# Editing a nanobody against the terminal repeat-encoded protein

The surface that this nanobody covered on the terminal repeat-encoded protein consisted mostly of beta strands, together with nearby loops and a small part of a helix. It mixed hydrophobic side chains with charged and polar ones.

Target sequence: MRMTEHVRYTMDCFMQLGVTFEVSPEAIIVTATDEDVYSIQFRDGIAEVAYRYYGKLKRLGVLQHVSTYTIEETPKMCEEIKEHIQ

Starting nanobody sequence: EVQLVESGGGVVQPGGSLRLSCAASGFTFSNYAMYWYRQAAGIERELIASIGSSGSIFYVDSVKGRFTISRDNSENTMYLQMNSLRAEDTGLYYCAASVWIDTGRYLGLSSDYWGQGTLVTVSS

Here is the predicted structure of the unmutated complex.
């Protein structure tokens, strides 16, 4: 994953909101609960946010949806993800 | 297998209109963001529009107000309505998606998938 301005802005936004995240070669990963995870990938000024649900039985993760955000929508994206963190 | 197939390209005069289609198969289309790119001769592919699974839409400034992206989840098809076409819109138009493959407990890696492209020529 390239360290673009969009990636740095997203990380700064999460840090400012107190959201813990991990960085992999492919994505920023936010573990919302022990049952679900957000994965964020970036392309051409767009953040793609994939939400997966694993459930309490820790079964195979099931992709629920993918949302997209522009760089200008980064605060909105981060706030929305924070609202699902427990 | 993931497949994306574009259609609807052709030759039009400046000011004309075309509607492109991208038929998708091999994944749950309604869960994914979809993208239109174009490539003019001698330059890199550029993103021109995107549509999220929840209906969020993005356009680059050069097409805003002239192009309309849409999707029909029941037909697994994305569209690009191109109006007021200009010579600089000439190029090969690709649809794309990043498909996340579920691999159990680990988060799957997305892979980029592209159609073969459909040619749009705007001749003055």
């Amino acid at each position: 994953m390239r360290m673009t301005e969009h990636v740095r802005y997203t990380m700064d936004c999460f840090m400012q909101l107190g959201v813990t995240f991990e960085v992999s070669p492919e994505a920023i990963i936010v573990t919302a609960t022990d049952e679900d995870v957000y994965s964020i990938q970036f392309r051409d000024g767009i953040a793609e946010v994939a939400y997966r649900y694993y459930g309490k039985l820790k079964r195979l993760g099931v992709l629920q949806h993918v949302s997209t955000y522009t760089i200008e929508e980064t605060p909105k994206m981060c706030e929305e993800i924070k609202e699902h963190i427990q | 297998e993931v497949q994306l197939v574009e259609s609807g390209g052709g030759v039009v005069q400046p000011g004309g209109s075309l509607r492109l289609s991208c038929a998708a198969s091999g994944f749950t289309f309604s869960n994914y963001a979809m993208y239109w790119y174009r490539q003019a001769a001698g330059i890199e592919r550029e993103l021109i529009a995107s549509i999220g699974s929840s209906g969020s839409i993005f356009y680059v400034d050069s097409v805003k107000g002239r192009f309309t992206i849409s999707r029909d989840n029941s037909e697994n098809t994305m569209y690009l309505q191109m109006n007021s076409l200009r010579a600089e819109d000439t190029g090969l138009y690709y649809c794309a998606a990043s498909v996340w493959i579920d691999t159990g407990r680990y988060l799957g890696l997305s892979s980029d998938y592209w159609g073969q492209g459909t040619l749009v020529t705007v001749s003055s």

All structures and binding effects described here were predicted by a model, and none was measured in an experiment. Each step was compared with the parent, meaning the best design up to that point. Residues were numbered sequentially along each chain, without an antibody numbering scheme, and CDR1, CDR2 and CDR3 denote the binder's three variable loops.

## Step 1: alanine 96 to tryptophan, tryptophan 100 to phenylalanine, serine 110 to leucine

These three CDR3 edits were predicted to be damaging. Neither the starting design nor the variant could be placed reliably on the target, so contacts could not explain the decline. The starting design remained the parent.

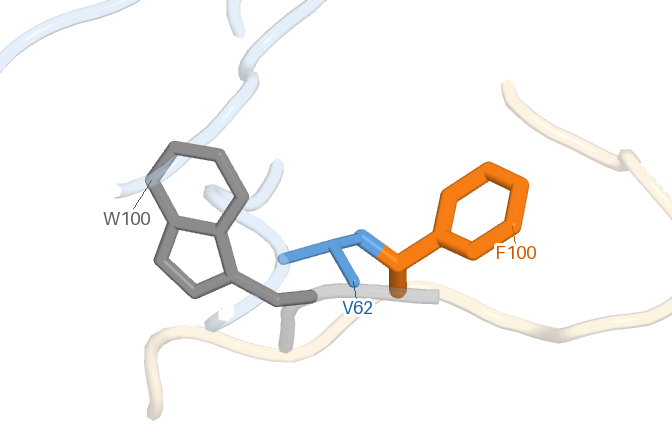
Tryptophan 100 to phenylalanine near target Val62, with the old binder laid onto the new pose, the old side chain in gray, the new one in orange and the target in blue. Here and below, any dashes link polar atoms that lie close in one sampled model; the discussion ignores those that don't recur across predictions.

## Step 2: serine 56 to aspartate, phenylalanine 58 to threonine, arginine 105 to proline

A damaging effect was predicted for this combination, and it was dropped. It added a negative charge and removed an aromatic ring in CDR2, while proline restricted the CDR3 backbone. With no dependable pose before or after, the loss could not be traced to one edit.

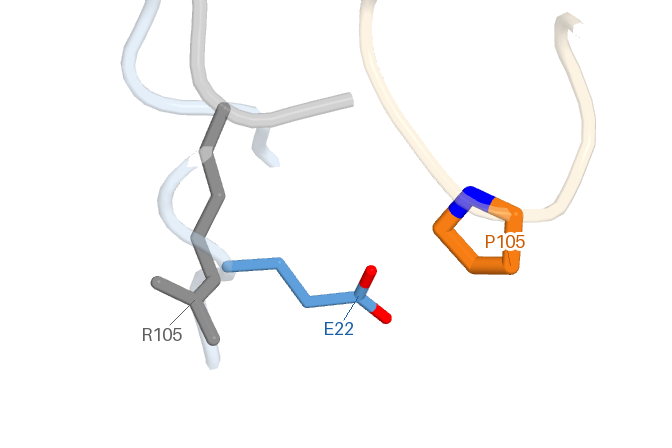
Arginine 105 to proline near target Glu22, with the old binder laid onto the new pose.

## Step 3: tryptophan 100 to tyrosine, glycine 108 to aspartate, serine 110 to glutamine

Together, these edits were also predicted to be damaging. They made CDR3 more polar, but the binder's position remained too uncertain to show what the new groups faced. The parent was unchanged.

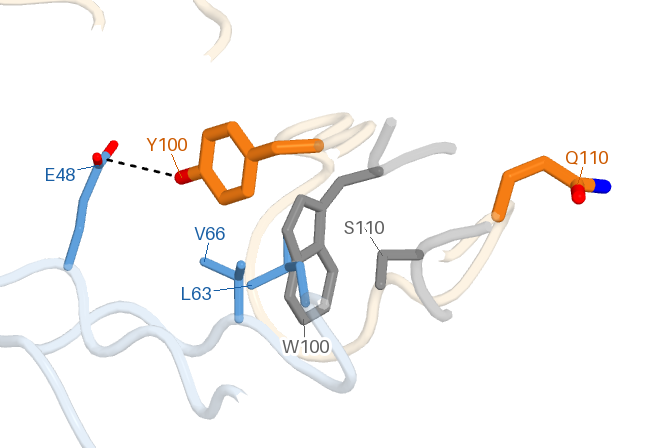
Tryptophan 100 to tyrosine and serine 110 to glutamine near target Glu48, Leu63 and Val66, with the old binder laid onto the new pose.

## Step 4: tyrosine 35 to proline

Proline at this CDR1 position was predicted to be damaging and was not kept. Neither design had a reliable pose. Proline lacks a backbone amide hydrogen and generally suits beta strands poorly, so it may have disturbed the binder's fold as well as removing tyrosine's ring and hydroxyl.

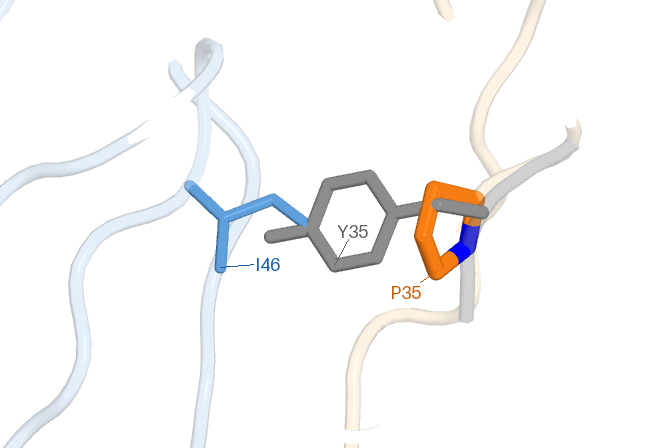
Tyrosine 35 to proline near target Ile46, with the old binder laid onto the new pose.

## Step 5: alanine 33 to asparagine

Changing alanine 33 to asparagine was damaging in the prediction, and the parent stayed. A methyl group in CDR1 became a larger, polar amide, although no trustworthy contacts were available to show whether size or polarity mattered.

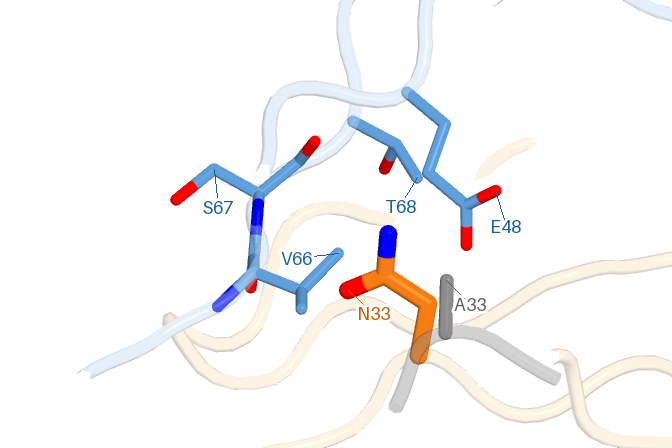
Alanine 33 to asparagine, with target Glu48, Val66, Ser67 and Thr68.

## Step 6: tyrosine 35 to histidine

Histidine, like proline, was predicted to be damaging here. The complex was again poorly defined, but the result suggested that a smaller aromatic ring could not replace tyrosine's reach or hydroxyl. The binder kept Tyr35.

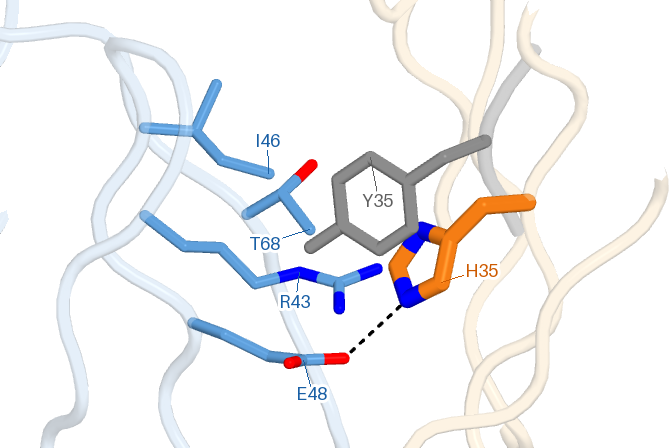
Tyrosine 35 to histidine, with target Arg43, Ile46, Glu48 and Thr68.

## Step 7: phenylalanine 58 to threonine

Made alone, this CDR2 edit was predicted to be advantageous, and the variant became the parent. The binder now took up a credible pose, with Thr58 resting against target Ile46, Thr68, Tyr69 and Thr70. Threonine is compact and carries both a methyl and a hydroxyl, which plausibly suited this partly polar strand surface better than a bulky phenyl ring.

The same edit had been present in step 2. Its benefit there was presumably outweighed by binder Asp56, Pro105 or both, illustrating how a losing combination can conceal a useful member.

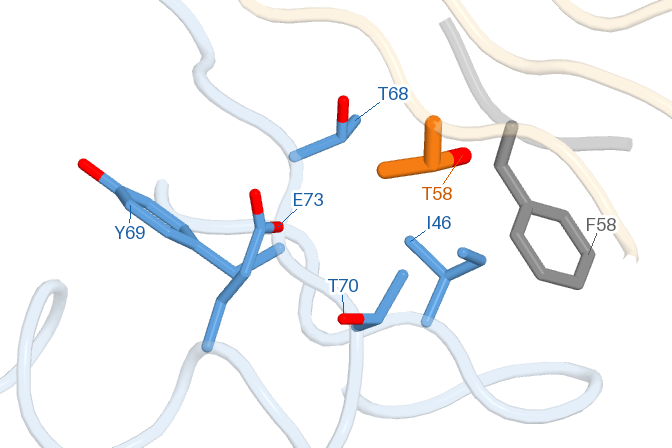
Phenylalanine 58 to threonine, with target Ile46, Thr68, Tyr69, Thr70 and Glu73.

## Step 8: glycine 52 to serine

This small CDR2 addition was predicted to be severely damaging and was discarded. In the parent, Gly52 only grazed target Val66 and Thr68, yet with serine the binder no longer had a reliable pose. The absence of a side chain probably let CDR2 approach the target strand closely, leaving little room even for serine.

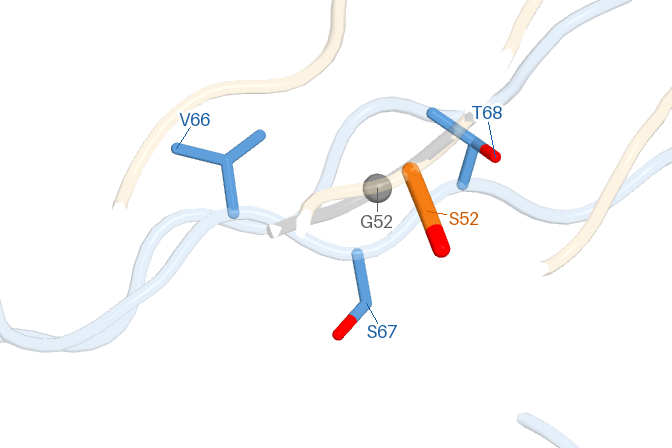
Glycine 52 to serine, with target Val66, Ser67 and Thr68.

## Step 9: alanine 33 to aspartate, glycine 52 to methionine, tryptophan 100 to valine

The three edits were predicted to be highly damaging, so the parent stood. Its Ala33 had packed against target Val66, its Gly52 had lain beside Val66 and Thr68, and its Trp100 had covered Ala50 and Leu63. The variant could not be placed with confidence. Crowding at position 52 would agree with step 8, but a charge beside valine or the loss of tryptophan's broad ring could also have contributed.

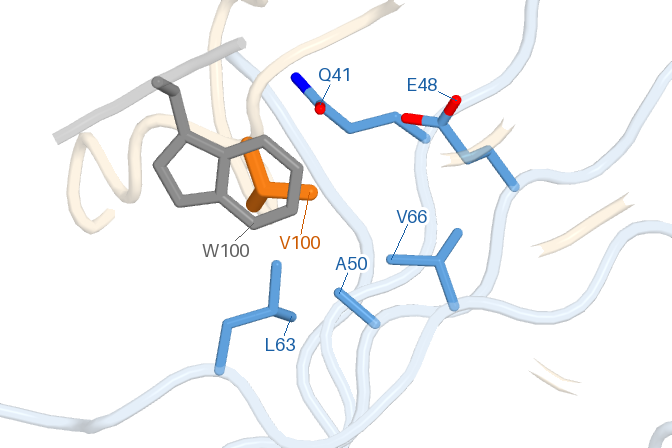
Tryptophan 100 to valine near target Gln41, Glu48, Ala50, Leu63 and Val66, with the variant laid onto the parent's pose.

## Step 10: tyrosine 106 to glutamine

Glutamine at this CDR3 position was predicted to be tolerated, ranking about level with the parent. Binder Tyr106 had packed against target Ile29 and made a hydrogen bond from its backbone to target Arg52. Gln106 held no persistent contact, but binder Trp100 gained packing against Arg52, perhaps in compensation. The ring at position 106 thus appeared dispensable, although the edit was not carried forward.

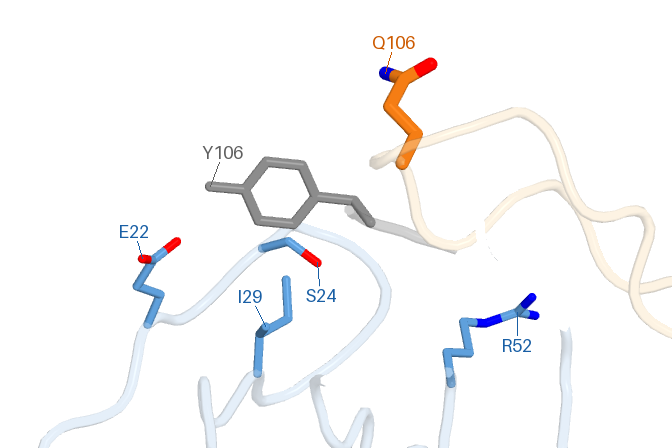
Tyrosine 106 to glutamine, with target Glu22, Ser24, Ile29 and Arg52.

## Step 11: serine 53 to glutamate

A strongly damaging effect was predicted for this edit, which was rejected. Binder Ser53 had held the backbone of target Val66 through hydrogen bonds from both its own backbone and its hydroxyl. With glutamate, the pose became uncertain. The longer, charged side chain could not donate serine's hydrogen bond and probably fitted poorly where the two backbones met.

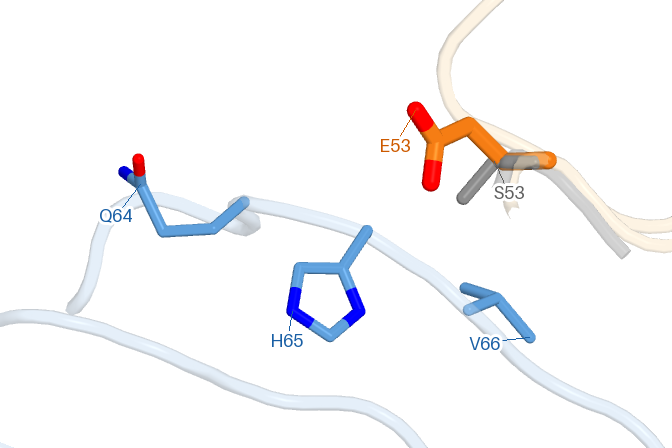
Serine 53 to glutamate, with target Gln64, His65 and Val66.

## Step 12: tyrosine 35 to aspartate, serine 53 to tryptophan, arginine 105 to tryptophan

This set was predicted to be severely damaging and was not retained. In the parent, Tyr35 lay against target Arg43 and hydrogen bonded to Glu48, while Ser53 paired with target Val66. Binder Arg105 used its backbone to bond to target Arg52 and Tyr54, and also leaned on Tyr54. No dependable pose survived. Aspartate might have repelled Glu48, and tryptophan might have crowded Val66, but the effects could not be separated.

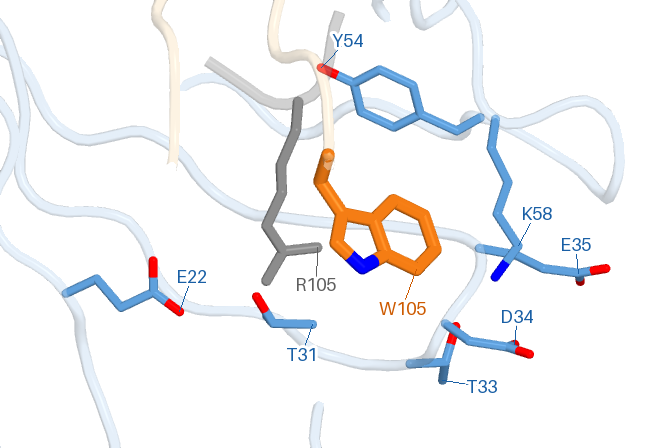
Arginine 105 to tryptophan, with target Glu22, Thr31, Thr33, Asp34, Glu35, Tyr54 and Lys58.

## Step 13: tyrosine 35 to asparagine

On its own, asparagine was predicted to be highly damaging, and tyrosine stayed. The parent's contacts with target Arg43 and Glu48 gave way to an ill-defined complex. Asparagine can form hydrogen bonds, but it was probably too short to reproduce tyrosine's. Every replacement tried here lacked the combination of a broad ring and a distant hydroxyl.

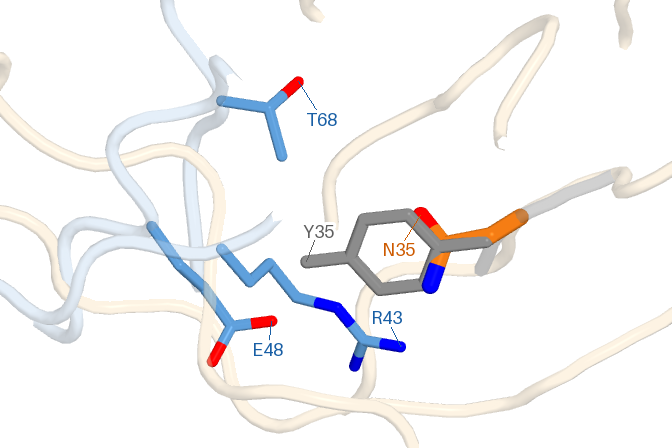
Tyrosine 35 to asparagine near target Arg43, Glu48 and Thr68, with the variant laid onto the parent's pose.

## Step 14: serine 53 to isoleucine

Changing serine 53 to isoleucine was strongly damaging in the prediction, leaving the parent in place. The pose that had paired CDR2 with target Val66 was no longer reliably found. Since charged and hydrophobic replacements had both fared badly, the likely requirement was serine's small size, its hydroxyl or both.

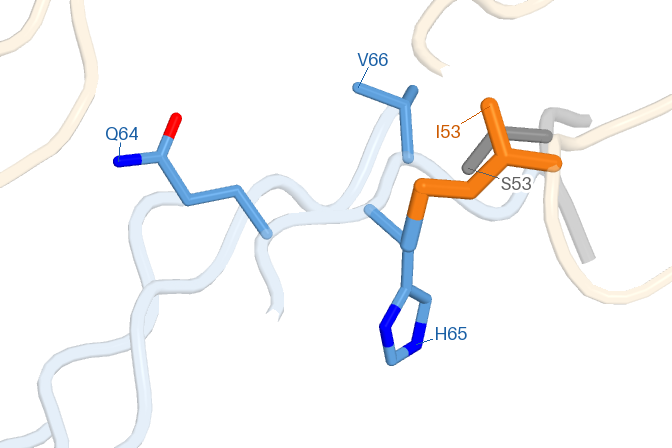
Serine 53 to isoleucine, with target Gln64, His65 and Val66.

## Step 15: alanine 33 to glutamine, threonine 58 to serine, arginine 105 to lysine

Although two of these edits were conservative, the trio was predicted to be severely damaging and was set aside. The parent had engaged target Val66 through Ala33, the patch around Thr68 through Thr58, and Arg52 and Tyr54 through Arg105. The variant had no convincing placement. Crowding by glutamine would fit the other results at position 33, but losing threonine's methyl or arginine's guanidinium group could also have mattered.

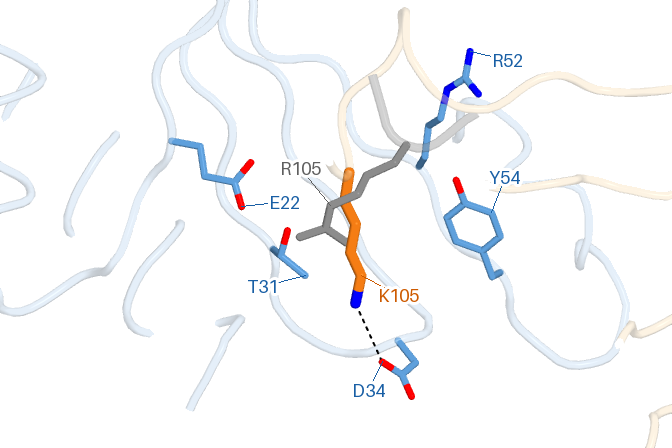
Arginine 105 to lysine, with target Glu22, Thr31, Asp34, Arg52 and Tyr54.

## Step 16: glycine 108 to valine

Valine at this CDR3 position was predicted to be advantageous and was carried into a new parent. Gly108 had made no lasting contact, whereas Val108 packed against target Glu26. Binder Trp100 also gained contact with target Glu48, and binder Leu107 met target Ala50 and bonded through its backbone to Ser39.

In exchange, binder Tyr32 lost contact with target Leu63, and target Arg43 lost its packing with binder Tyr35 and its hydrogen bond to binder Tyr37. Valine may have helped by adding packing surface and by restraining a flexible loop in a useful shape.

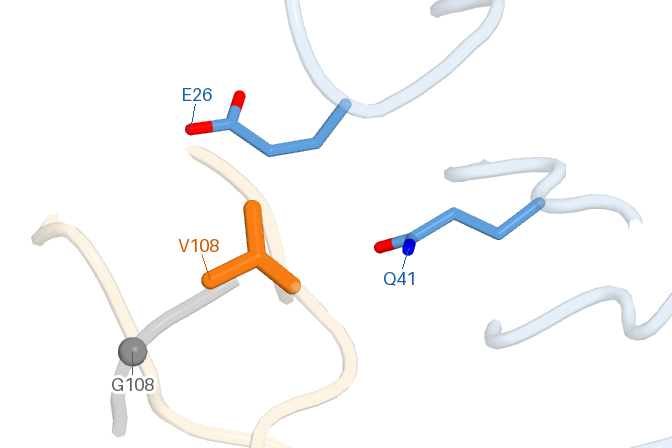
Glycine 108 to valine near target Glu26 and Gln41, with the old binder laid onto the new pose.

## Step 17: serine 98 to asparagine, aspartate 102 to tryptophan, tyrosine 106 to methionine

An advantageous effect was predicted for these CDR3 edits, and all three were kept. Binder Ser98 had hydrogen bonded to target Arg43 and Glu48, whereas Asn98 only brushed them and Gln41. Binder Asp102 had formed a salt bridge with target Arg52, while Trp102 lay against target Leu60 instead. Met106 preserved tyrosine's contact with target Ile29 but not with Val37.

Elsewhere, binder Asn31 and Tyr32 gained packing against target Leu63, as did binder Ala33 against Glu48. Binder Trp100 lost contact with target Gln41, Glu48 and Val66. New hydrophobic packing and a closer CDR1 may have outweighed the lost polar bonds, but no single edit could be credited.

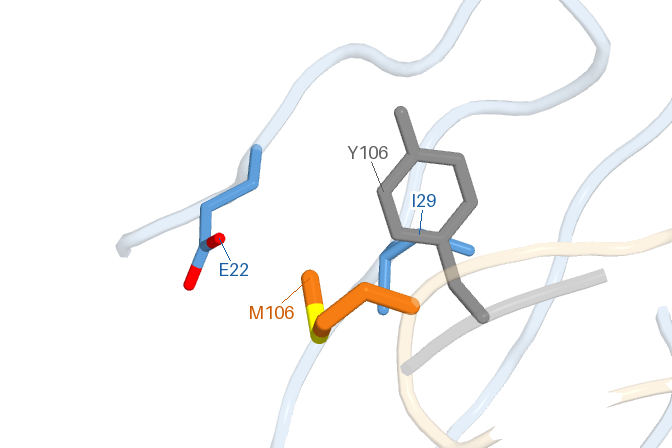
Tyrosine 106 to methionine near target Glu22 and Ile29, with the old binder laid onto the new pose.

## The combined edits

The design from step 17 was the best overall, differing from the start by Thr58, Asn98, Trp102, Met106 and Val108. It ranked far above the starting nanobody, although its interface was predicted with only moderate confidence.

Final nanobody sequence: EVQLVESGGGVVQPGGSLRLSCAASGFTFSNYAMYWYRQAAGIERELIASIGSSGSITYVDSVKGRFTISRDNSENTMYLQMNSLRAEDTGLYYCAANVWIWTGRMLVLSSDYWGQGTLVTVSS

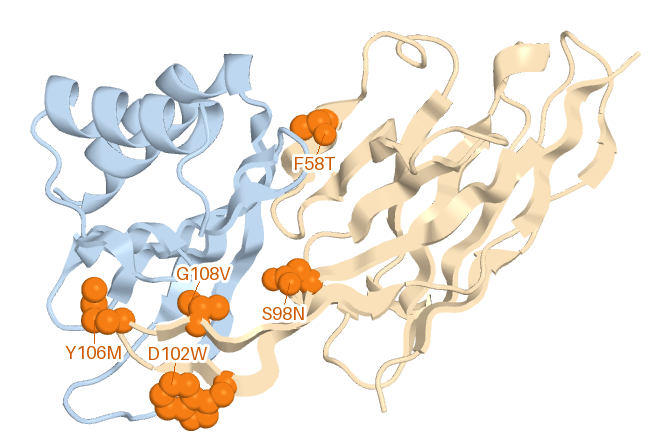
The whole final complex, with the target in pale blue, the binder in pale orange and the side chains that differ from the start as orange spheres.

## What the predictions favored for this target

Along the target strand from Val66 to Thr70, the predictions favored small CDR2 residues: glycine at 52, serine at 53 and threonine over phenylalanine at 58. Binder Ser50, Ser54 and Ser56 added hydrogen bonds to the same strand. In CDR1, they favored a small alanine at 33 against target Val66 and a tyrosine at 35 that reached Arg43 and Glu48.

In CDR3, the preferred design presented hydrophobic side chains, with Trp100 over target Ala50, Arg52 and Leu63, Trp102 on Leu60, Met106 on Ile29 and Val108 in place of glycine. Only the valine's benefit was isolated, and its contact with Glu26 did not persist in the final model, which hinted at a role in loop shape. Position 106 also accepted glutamine.

Polar contacts completed the modelled interface. Binder residues 103 to 105 bonded to target Arg52 or Tyr54, binder Ser110 to Gln41 and framework Tyr37 to Arg43 and Asp44, while binder Asp112 formed a salt bridge with Arg43. None of these was edited alone. The changes that the predictions most clearly disfavored were adding bulk at binder positions 52 and 53, replacing Tyr35 and putting a larger polar side chain at position 33.